Student: The target is the chemotaxis protein CheX from Planctomycetota, possibly just one domain of it. Its sequence: MPPLDVTTVNPFVESLSTVFTTMLSLKPTRLRARAACATDRRALTSLIGISGRFSGVVALRFPPETAKNLAERLLSTEVPDDSEEIADAIAELANMVAGAAKAKFNSDPPLALGLPTVVDGAGYRMHMTQQTHWLEVPYESEAGSFSLELAFGVNEEQP
The starting binder is a nanobody, numbered straight along the chain rather than by an antibody scheme: EVQLVESGGGLVQAGGSLRLSCAASGSTSNIAFRRWYRQAPGKQRELVASITRNGRGFYVDSVKGRFTISRDNAENTLYLQMNSLKPEDTAVYYCWDLVLTAPLSHYWGQGTQVTVSS

Predicted structure:
């Protein structure tokens, strides 16, 4: 998987660190990257499609308690369980991470980002039309654990 | 670079209303997340409200139901409608923009004074 080397992954990892420090006053601990696996635990996942020189998906996956804690940090107020405020907050976090990472590539033309999609569920698997492996970068933080997930295809100029 | 200029502050009696504006100029295409902060004399600057790219507003408890944040993306202008003002709302109000650049950038306005008399 040539697109998932250090030069492709690092902009997202760096951007996550900067966004979380700047917006949430958190410095999550990055854990060892691994192949993403399906899980049957409920999660809220914010996904953004990327197209251009590479095509793929970036996602942030949160256990529900983590998503709520992060939403409350971003918004500086309590929010109800399972609220639209939580979904909107994690969508905005994904947009910030992906947008800042996009700027680091400095490509011409720039990479194109889709709008965030938030999935709330359990037991689902994500597939791309091309055979790609999802890379998971797990994190731990005071607000809970979560993951950054990345998948980029080799041949993505025309999705 | 982005430049932010607030306007609309002033003196108002308790129970009154004000509408603050924040005009953004410069390289505004990558403005994503926007906020209002305020700073009362002798206190730390505090968050008041946030608005996402799609226009959903979020508020700290002390202003919920009284303040409304909104944005006009075509005009690159951020608004704060402040109703039912209280003396404790007296502060300098600042707009703040996150801009999705490398490195990540944020910008502050110069501030506009709001004074609520009893």

Tutor: Every structure and ranking we discuss is computed by a structure prediction model, and none has been checked by experiment.

Student: Take Leu104→Ile first. Leu104 is in the binder's CDR3 and lies against the target's Thr18, Val19 and Thr22, on a helix. Does the branched isomer do as well?

Tutor: It ranks about level with the start, so the starting design remains the running best. Ile104 still packs against Thr18 and Val19, and it exchanges Thr22 for the target's Ala100. The likely reason is that the two side chains are equally greasy and nearly equal in size.

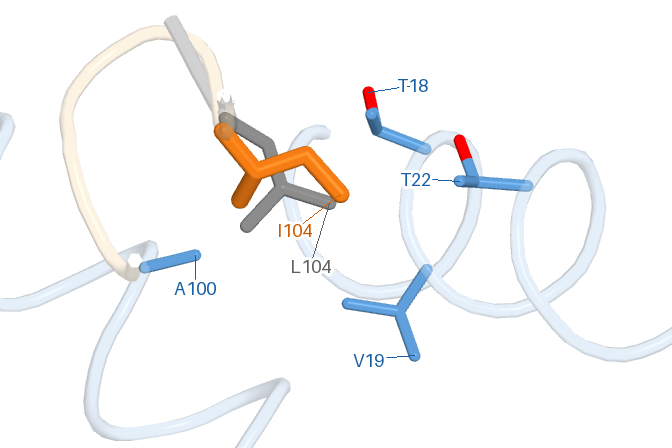
Leu104→Ile in close-up, with the old side chain gray, the new one orange and the target's Thr18, Val19, Thr22 and Ala100 blue. Here and below, any dashes link polar atoms that lie close in one sampled model; only those that persist from model to model count as bonds in the text.

Student: Next, Thr52→Ala in CDR2. Thr52 rests against the target's Glu92. Is so small a trim tolerated?

Tutor: This variant scores far below the start and is dropped. The model no longer settles on a way to dock the binder, so there are no new contacts to read. Alanine lacks threonine's hydroxyl and is smaller, and losing either could matter; the prediction doesn't separate the two.

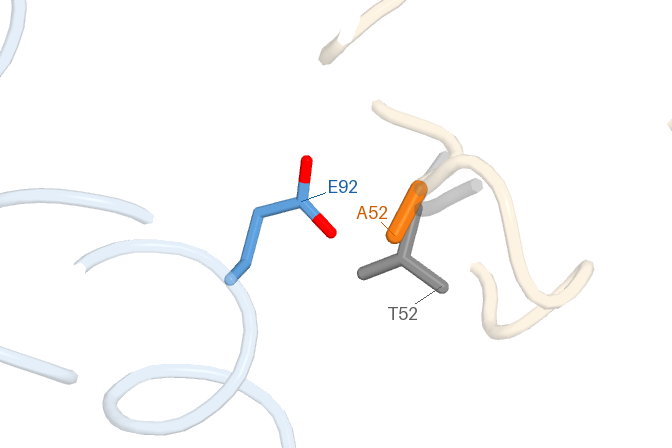
Thr52→Ala, with the variant laid onto the earlier design's pose and the target's Glu92 drawn.

Student: Now Ala32→Tyr in CDR1. Ala32 only grazes the target's Glu92 and Asn95, so there may be room for something bigger. Does a large aromatic help?

Tutor: The variant ranks worse, and the start stays in place. Yet Tyr32 gains plenty: hydrogen bonds to Glu92 and Asn95, and packing against both and Met96. Meanwhile the binder's Phe33 loses its contact with Glu92, and Arg56 shifts, gaining a salt bridge with Glu85 but no longer packing on Asp88. Perhaps the bulk at 32 disturbs its neighbors at a cost the new contacts don't repay.

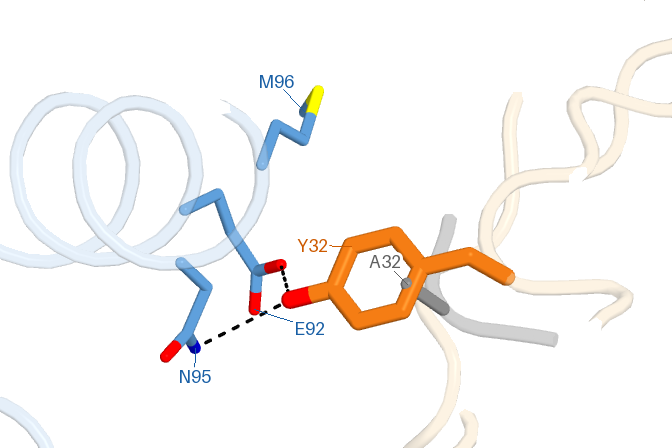
Ala32→Tyr in close-up, with the target's Glu92, Asn95 and Met96.

Student: What about Ala32→Arg, then? The same alanine, still only brushing Glu92 and Asn95, but now a positive charge arrives beside an acid.

Tutor: Opposite charges sound promising, but the variant falls far below the running best and is set aside. No trustworthy docked arrangement comes out of the model. Since tyrosine also does worse here, size is a plausible common problem, though without a pose that remains a guess.

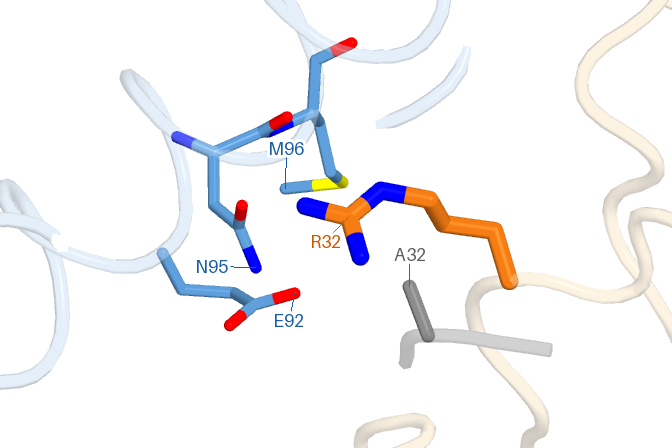
Ala32→Arg in close-up, with the target's Glu92, Asn95 and Met96.

Student: Tyr59→Phe removes a hydroxyl in CDR2. Tyr59 sits at the edge, just within reach of the target's Thr77. Does the hydroxyl matter?

Tutor: Apparently not: the variant ranks on a par with the start, which is kept. Phe59 has the same marginal contact with Thr77. A residue this peripheral probably has little to lose.

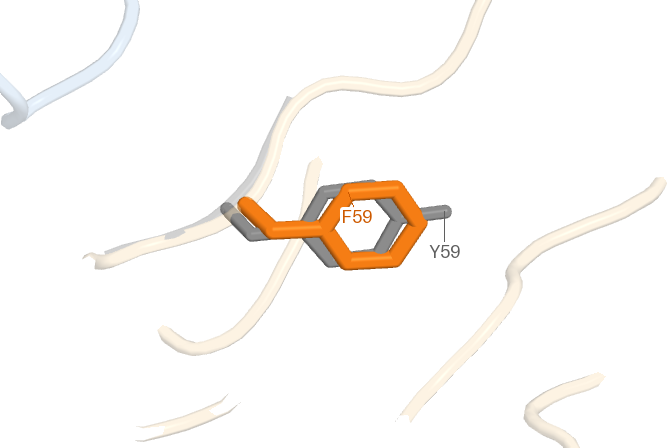
Tyr59→Phe in close-up, with no target residue close enough to be drawn.

Student: Phe33→Trp is next, in CDR1. Phe33 packs against the target's Met23, Leu74, Glu92 and Met96. Could a larger aromatic cover more?

Tutor: Predicted affinity falls steeply, and the change is not kept. The model finds no dependable docking for this variant, so we can't see what Trp33 would touch. The extra bulk may be hard to fit.

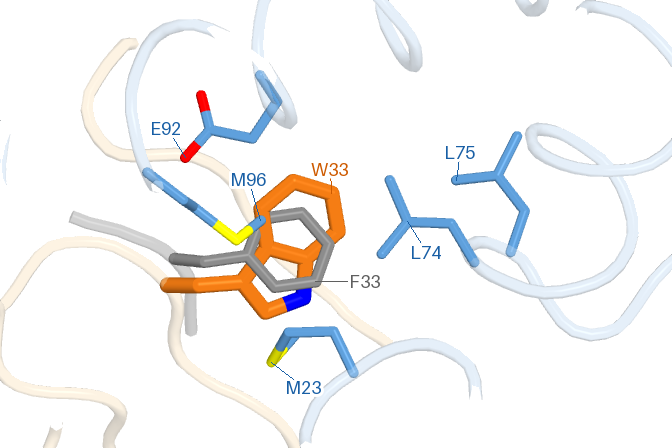
Phe33→Trp in close-up, with the target's Met23, Leu74, Leu75, Glu92 and Met96.

Student: Trp96→Gln swaps a CDR3 aromatic for a polar side chain. Trp96 packs on the target's Met23. How does glutamine fare?

Tutor: Far worse than the start, which remains the running best. Again the predicted docking falls apart. Glutamine is smaller, polar and not aromatic, so it is a poor substitute against a greasy methionine.

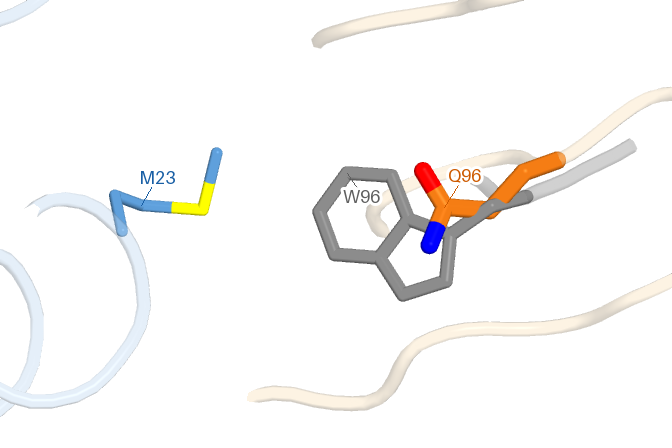
Trp96→Gln in close-up, with the target's Met23.

Student: Leu98→Val shortens another CDR3 side chain. Leu98 packs on the target's Met23 and Met96. Does trimming it hurt?

Tutor: The variant ranks better than the start and becomes the running best, so Val98 is carried forward. Oddly, the contacts shrink: Val98 keeps Met23 but not Met96, and the binder's Phe33 also lets go of Met96. The contact list doesn't explain the gain; a smaller side chain may simply sit more comfortably here.

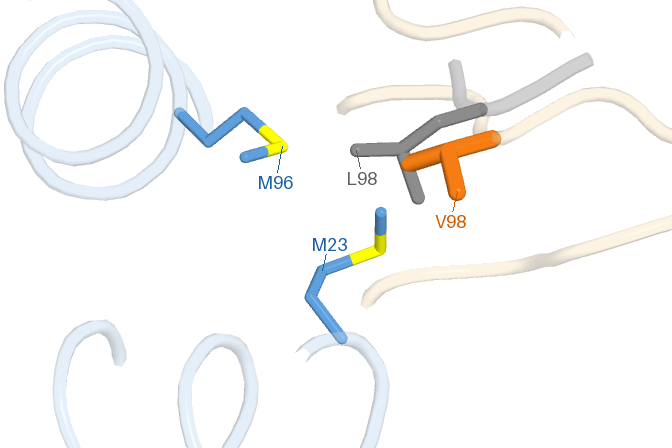
Leu98→Val in close-up, with the target's Met23 and Met96.

Student: Let's repeat Tyr59→Phe, now with Val98 in place. Tyr59 still only skims Thr77. Has the new background changed anything?

Tutor: No, the two designs rank as near equals, and the Val98 design is kept. Phe59 again does no more than skim Thr77, which fits a hydroxyl with no visible job at this interface.

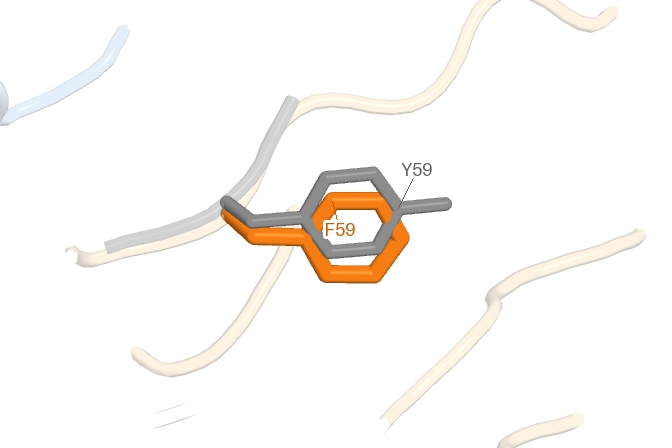
Tyr59→Phe in close-up, with no target residue close enough to be drawn.

Student: And Phe33→Trp again? Phe33 now packs on Met23, Leu74 and Glu92, having left Met96, so perhaps there is space.

Tutor: The variant still scores far below the running best and is rejected. This time there is a pose to inspect: Trp33 covers the same three residues and Met96 as well, while the binder's Phe58 loses its contact with Glu85. Greater coverage doesn't rescue it, so excess size remains the likeliest objection.

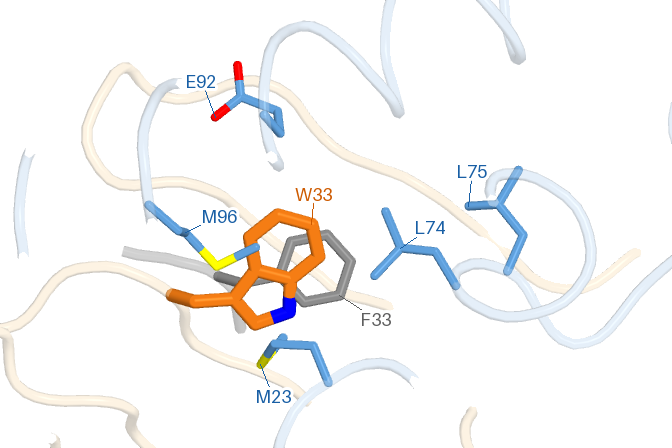
Phe33→Trp in close-up, with the target's Met23, Leu74, Leu75, Glu92 and Met96.

Student: Then Phe33→Tyr, which keeps the ring and adds only a hydroxyl. The old contacts are still Met23, Leu74 and Glu92.

Tutor: It ranks worse, so Phe33 stays. Tyr33 packs on exactly the same target residues, so the contacts don't account for the drop. One possibility is that the added polar group sits poorly in largely greasy surroundings.

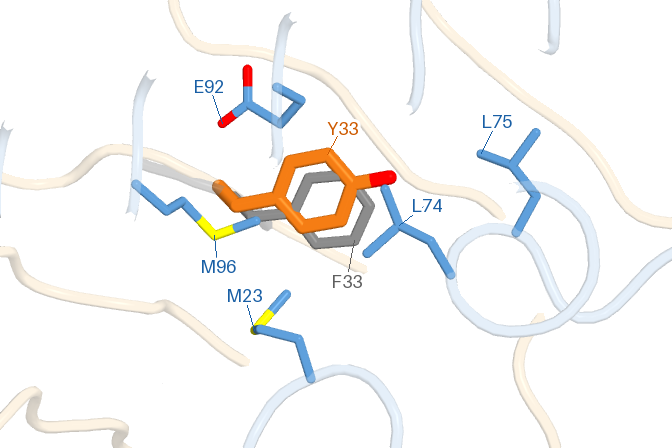
Phe33→Tyr in close-up, with the target's Met23, Leu74, Leu75, Glu92 and Met96.

Student: Phe33→Ser goes the other way, small and polar, giving up the ring that lies on Met23, Leu74 and Glu92. Does that relieve the position?

Tutor: Predicted affinity falls here too, and the running best is unchanged. Ser33 makes only glancing contact with Met23, Glu92 and Met96, and Leu74 is lost. Serine is probably too small to replace the ring's packing.

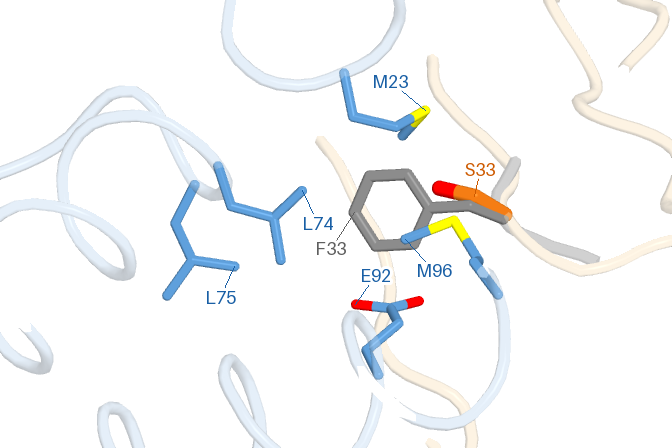
Phe33→Ser in close-up, with the target's Met23, Leu74, Leu75, Glu92 and Met96.

Student: Back to CDR3 with Leu104→Asn. Leucine packs on Thr18, Val19 and Thr22. Asparagine is similar in size but polar. With two threonines nearby, could that work?

Tutor: It ranks far worse, and Leu104 is retained. The model can't place the variant with any assurance. Because the sizes are close, polarity is the natural suspect: leucine's greasy surface is gone.

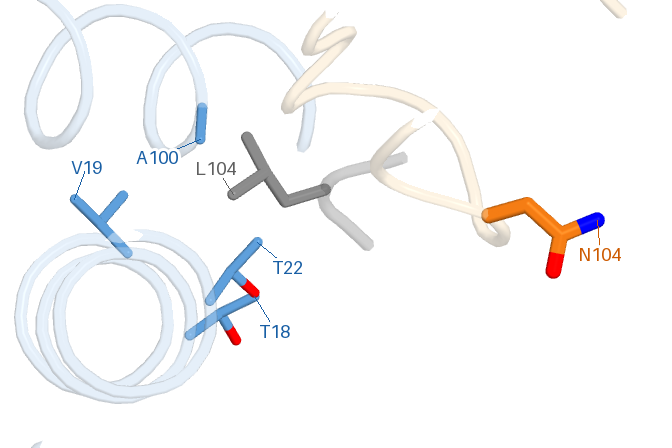
Leu104→Asn, with the variant laid onto the earlier design's pose and the target's Thr18, Val19, Thr22 and Ala100 drawn.

Student: Leu104→Val stays greasy but is shorter. Is that enough to hold Thr18, Val19 and Thr22?

Tutor: Not quite: the variant scores below the running best and is left behind. Val104 packs on Thr18 alone. Isoleucine, which is larger, matched leucine in the starting design, so the position seems to need reach as well as greasiness.

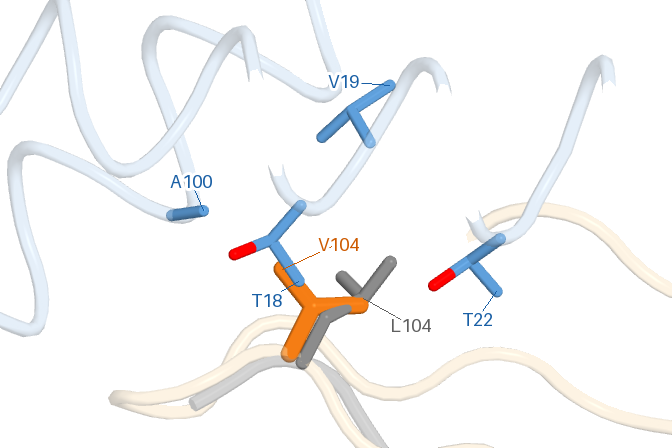
Leu104→Val in close-up, with the target's Thr18, Val19, Thr22 and Ala100.

Student: Phe58→Tyr adds a hydroxyl in CDR2. Phe58 packs on the target's Leu75, Glu85 and Asp88. The same addition did poorly at 33. What happens here?

Tutor: This variant ranks better and is the new running best, so Tyr58 joins Val98. Tyr58 still packs on Leu75 and Glu85, and now hydrogen-bonds to Asp88. Nearby, the binder's Thr52 and Asn54 gain hydrogen bonds to Asp88, while Arg56 gives up its salt bridge with it. The hydroxyl probably helps because an acid is there to pair with it.

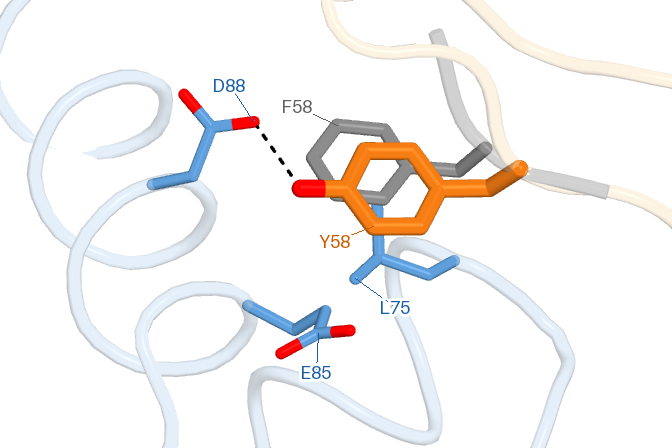
Phe58→Tyr in close-up, with the target's Leu75, Glu85 and Asp88.

Student: Does Phe33→Trp fare any differently beside Tyr58? Phe33 still packs on Met23, Leu74 and Glu92.

Tutor: No, it again lands far below the running best and is discarded. Trp33 keeps those contacts and adds Leu75, but the binder's Thr52 loses its contacts with Asp88, and Arg53 loses its backbone hydrogen bond to Glu92. The larger ring may be disturbing the neighboring CDR2.

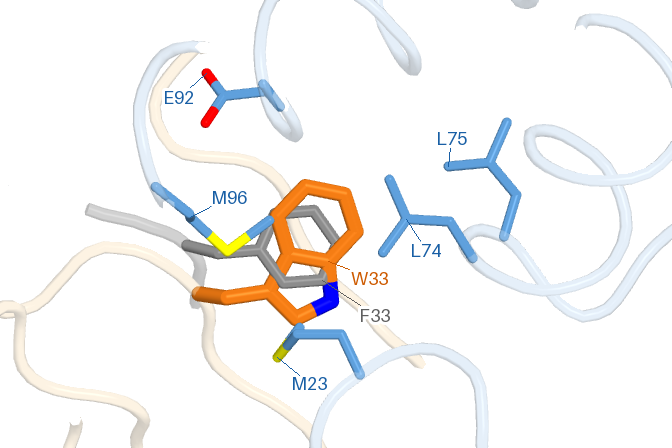
Phe33→Trp in close-up, with the target's Met23, Leu74, Leu75, Glu92 and Met96.

Student: Now Arg53→Ser, also in CDR2. Arg53 touches Glu92 through its backbone, by a hydrogen bond. Does removing a positive charge near an acid cost anything?

Tutor: On the contrary, the variant ranks better and takes over as the running best, with Ser53 carried forward. Ser53 keeps the backbone hydrogen bond and adds one from its side chain to Glu92. The binder's Arg56 also packs on Glu85. A short hydroxyl side chain seems to suit this spot better than a long charged one.

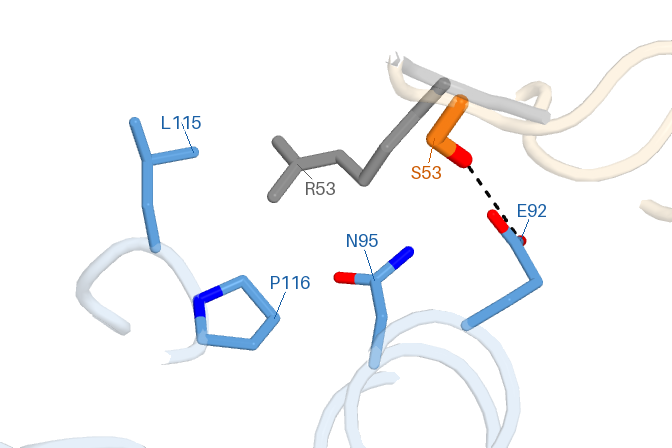
Arg53→Ser in close-up, with the target's Glu92, Asn95, Leu115 and Pro116.

Student: Thr52→Lys puts a positive charge in CDR2. Thr52 now hydrogen-bonds to Asp88 and packs on Asp88 and Glu92. With two acids there, is lysine a good bet?

Tutor: Predicted affinity drops sharply, and the change is refused. Lys52 holds no lasting contact with the target. The binder's Arg56 swaps its Glu85 contacts for a salt bridge with Asp88, and Phe33 trades Leu75 for Met96. Lysine is longer than threonine and lacks its hydroxyl, so it probably can't take over threonine's close fit.

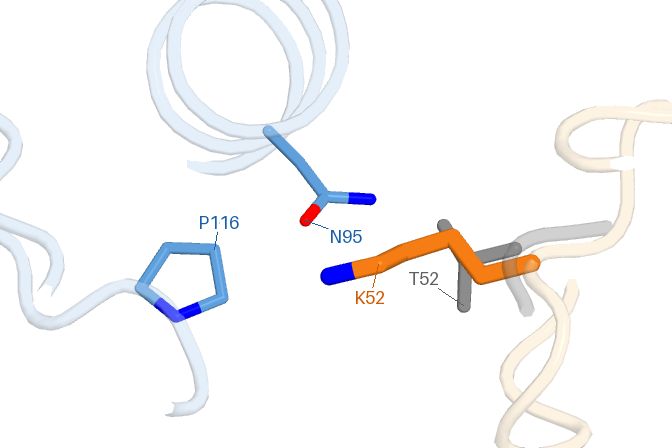
Thr52→Lys in close-up, with the old binder laid onto the new pose and the target's Asn95 and Pro116 drawn.

Student: So which design comes out on top overall?

Tutor: The one carrying Leu98→Val + Phe58→Tyr + Arg53→Ser, which ranks far better than the start, with a confidently predicted interface.
Final binder sequence: EVQLVESGGGLVQAGGSLRLSCAASGSTSNIAFRRWYRQAPGKQRELVASITSNGRGYYVDSVKGRFTISRDNAENTLYLQMNSLKPEDTAVYYCWDVVLTAPLSHYWGQGTQVTVSS

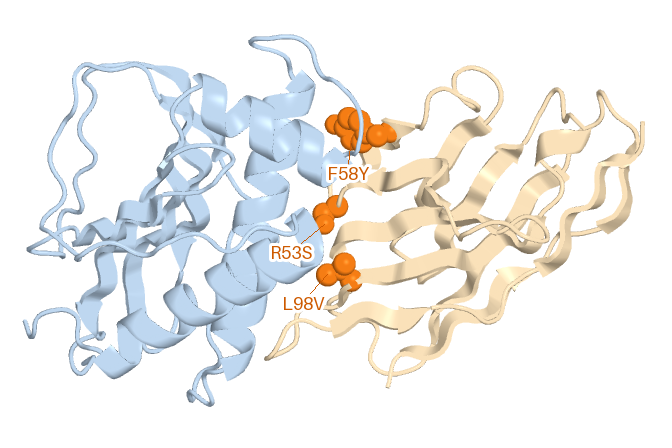
The whole final complex, with the target pale blue, the binder pale orange and the side chains that differ from the start shown as orange spheres.

Student: What does this target want from a binder?

Tutor: The predictions favor greasy side chains against its helices and short hydroxyl-bearing ones beside its acids. At 33, keep phenylalanine: tryptophan, tyrosine and serine all do worse, even when contacts persist. At 104, leucine or isoleucine suits Thr18 and Val19; valine falls short and asparagine fares much worse. Position 96 favors tryptophan over glutamine against Met23, and 98 favors valine over leucine, for reasons the contacts leave open.

Along the acidic stretch, threonine at 52, serine at 53 and tyrosine at 58 are favored, with hydrogen bonds to Asp88 or Glu92. Arg56 forms salt bridges with Glu84 and Glu85, but no replacement was tried, so its importance is only inferred. The same caution applies to Arg35, Asn54, Lys64, Leu100 and Ala102, which also touch the target.

As for what to avoid, don't assume that positive charge always helps near acids: arginine at 32 and lysine at 52 both rank far worse. Nor should you enlarge a side chain just to gain contacts, as tyrosine at 32 and tryptophan at 33 show. Tyr59 looks free to become phenylalanine, with little gained or lost.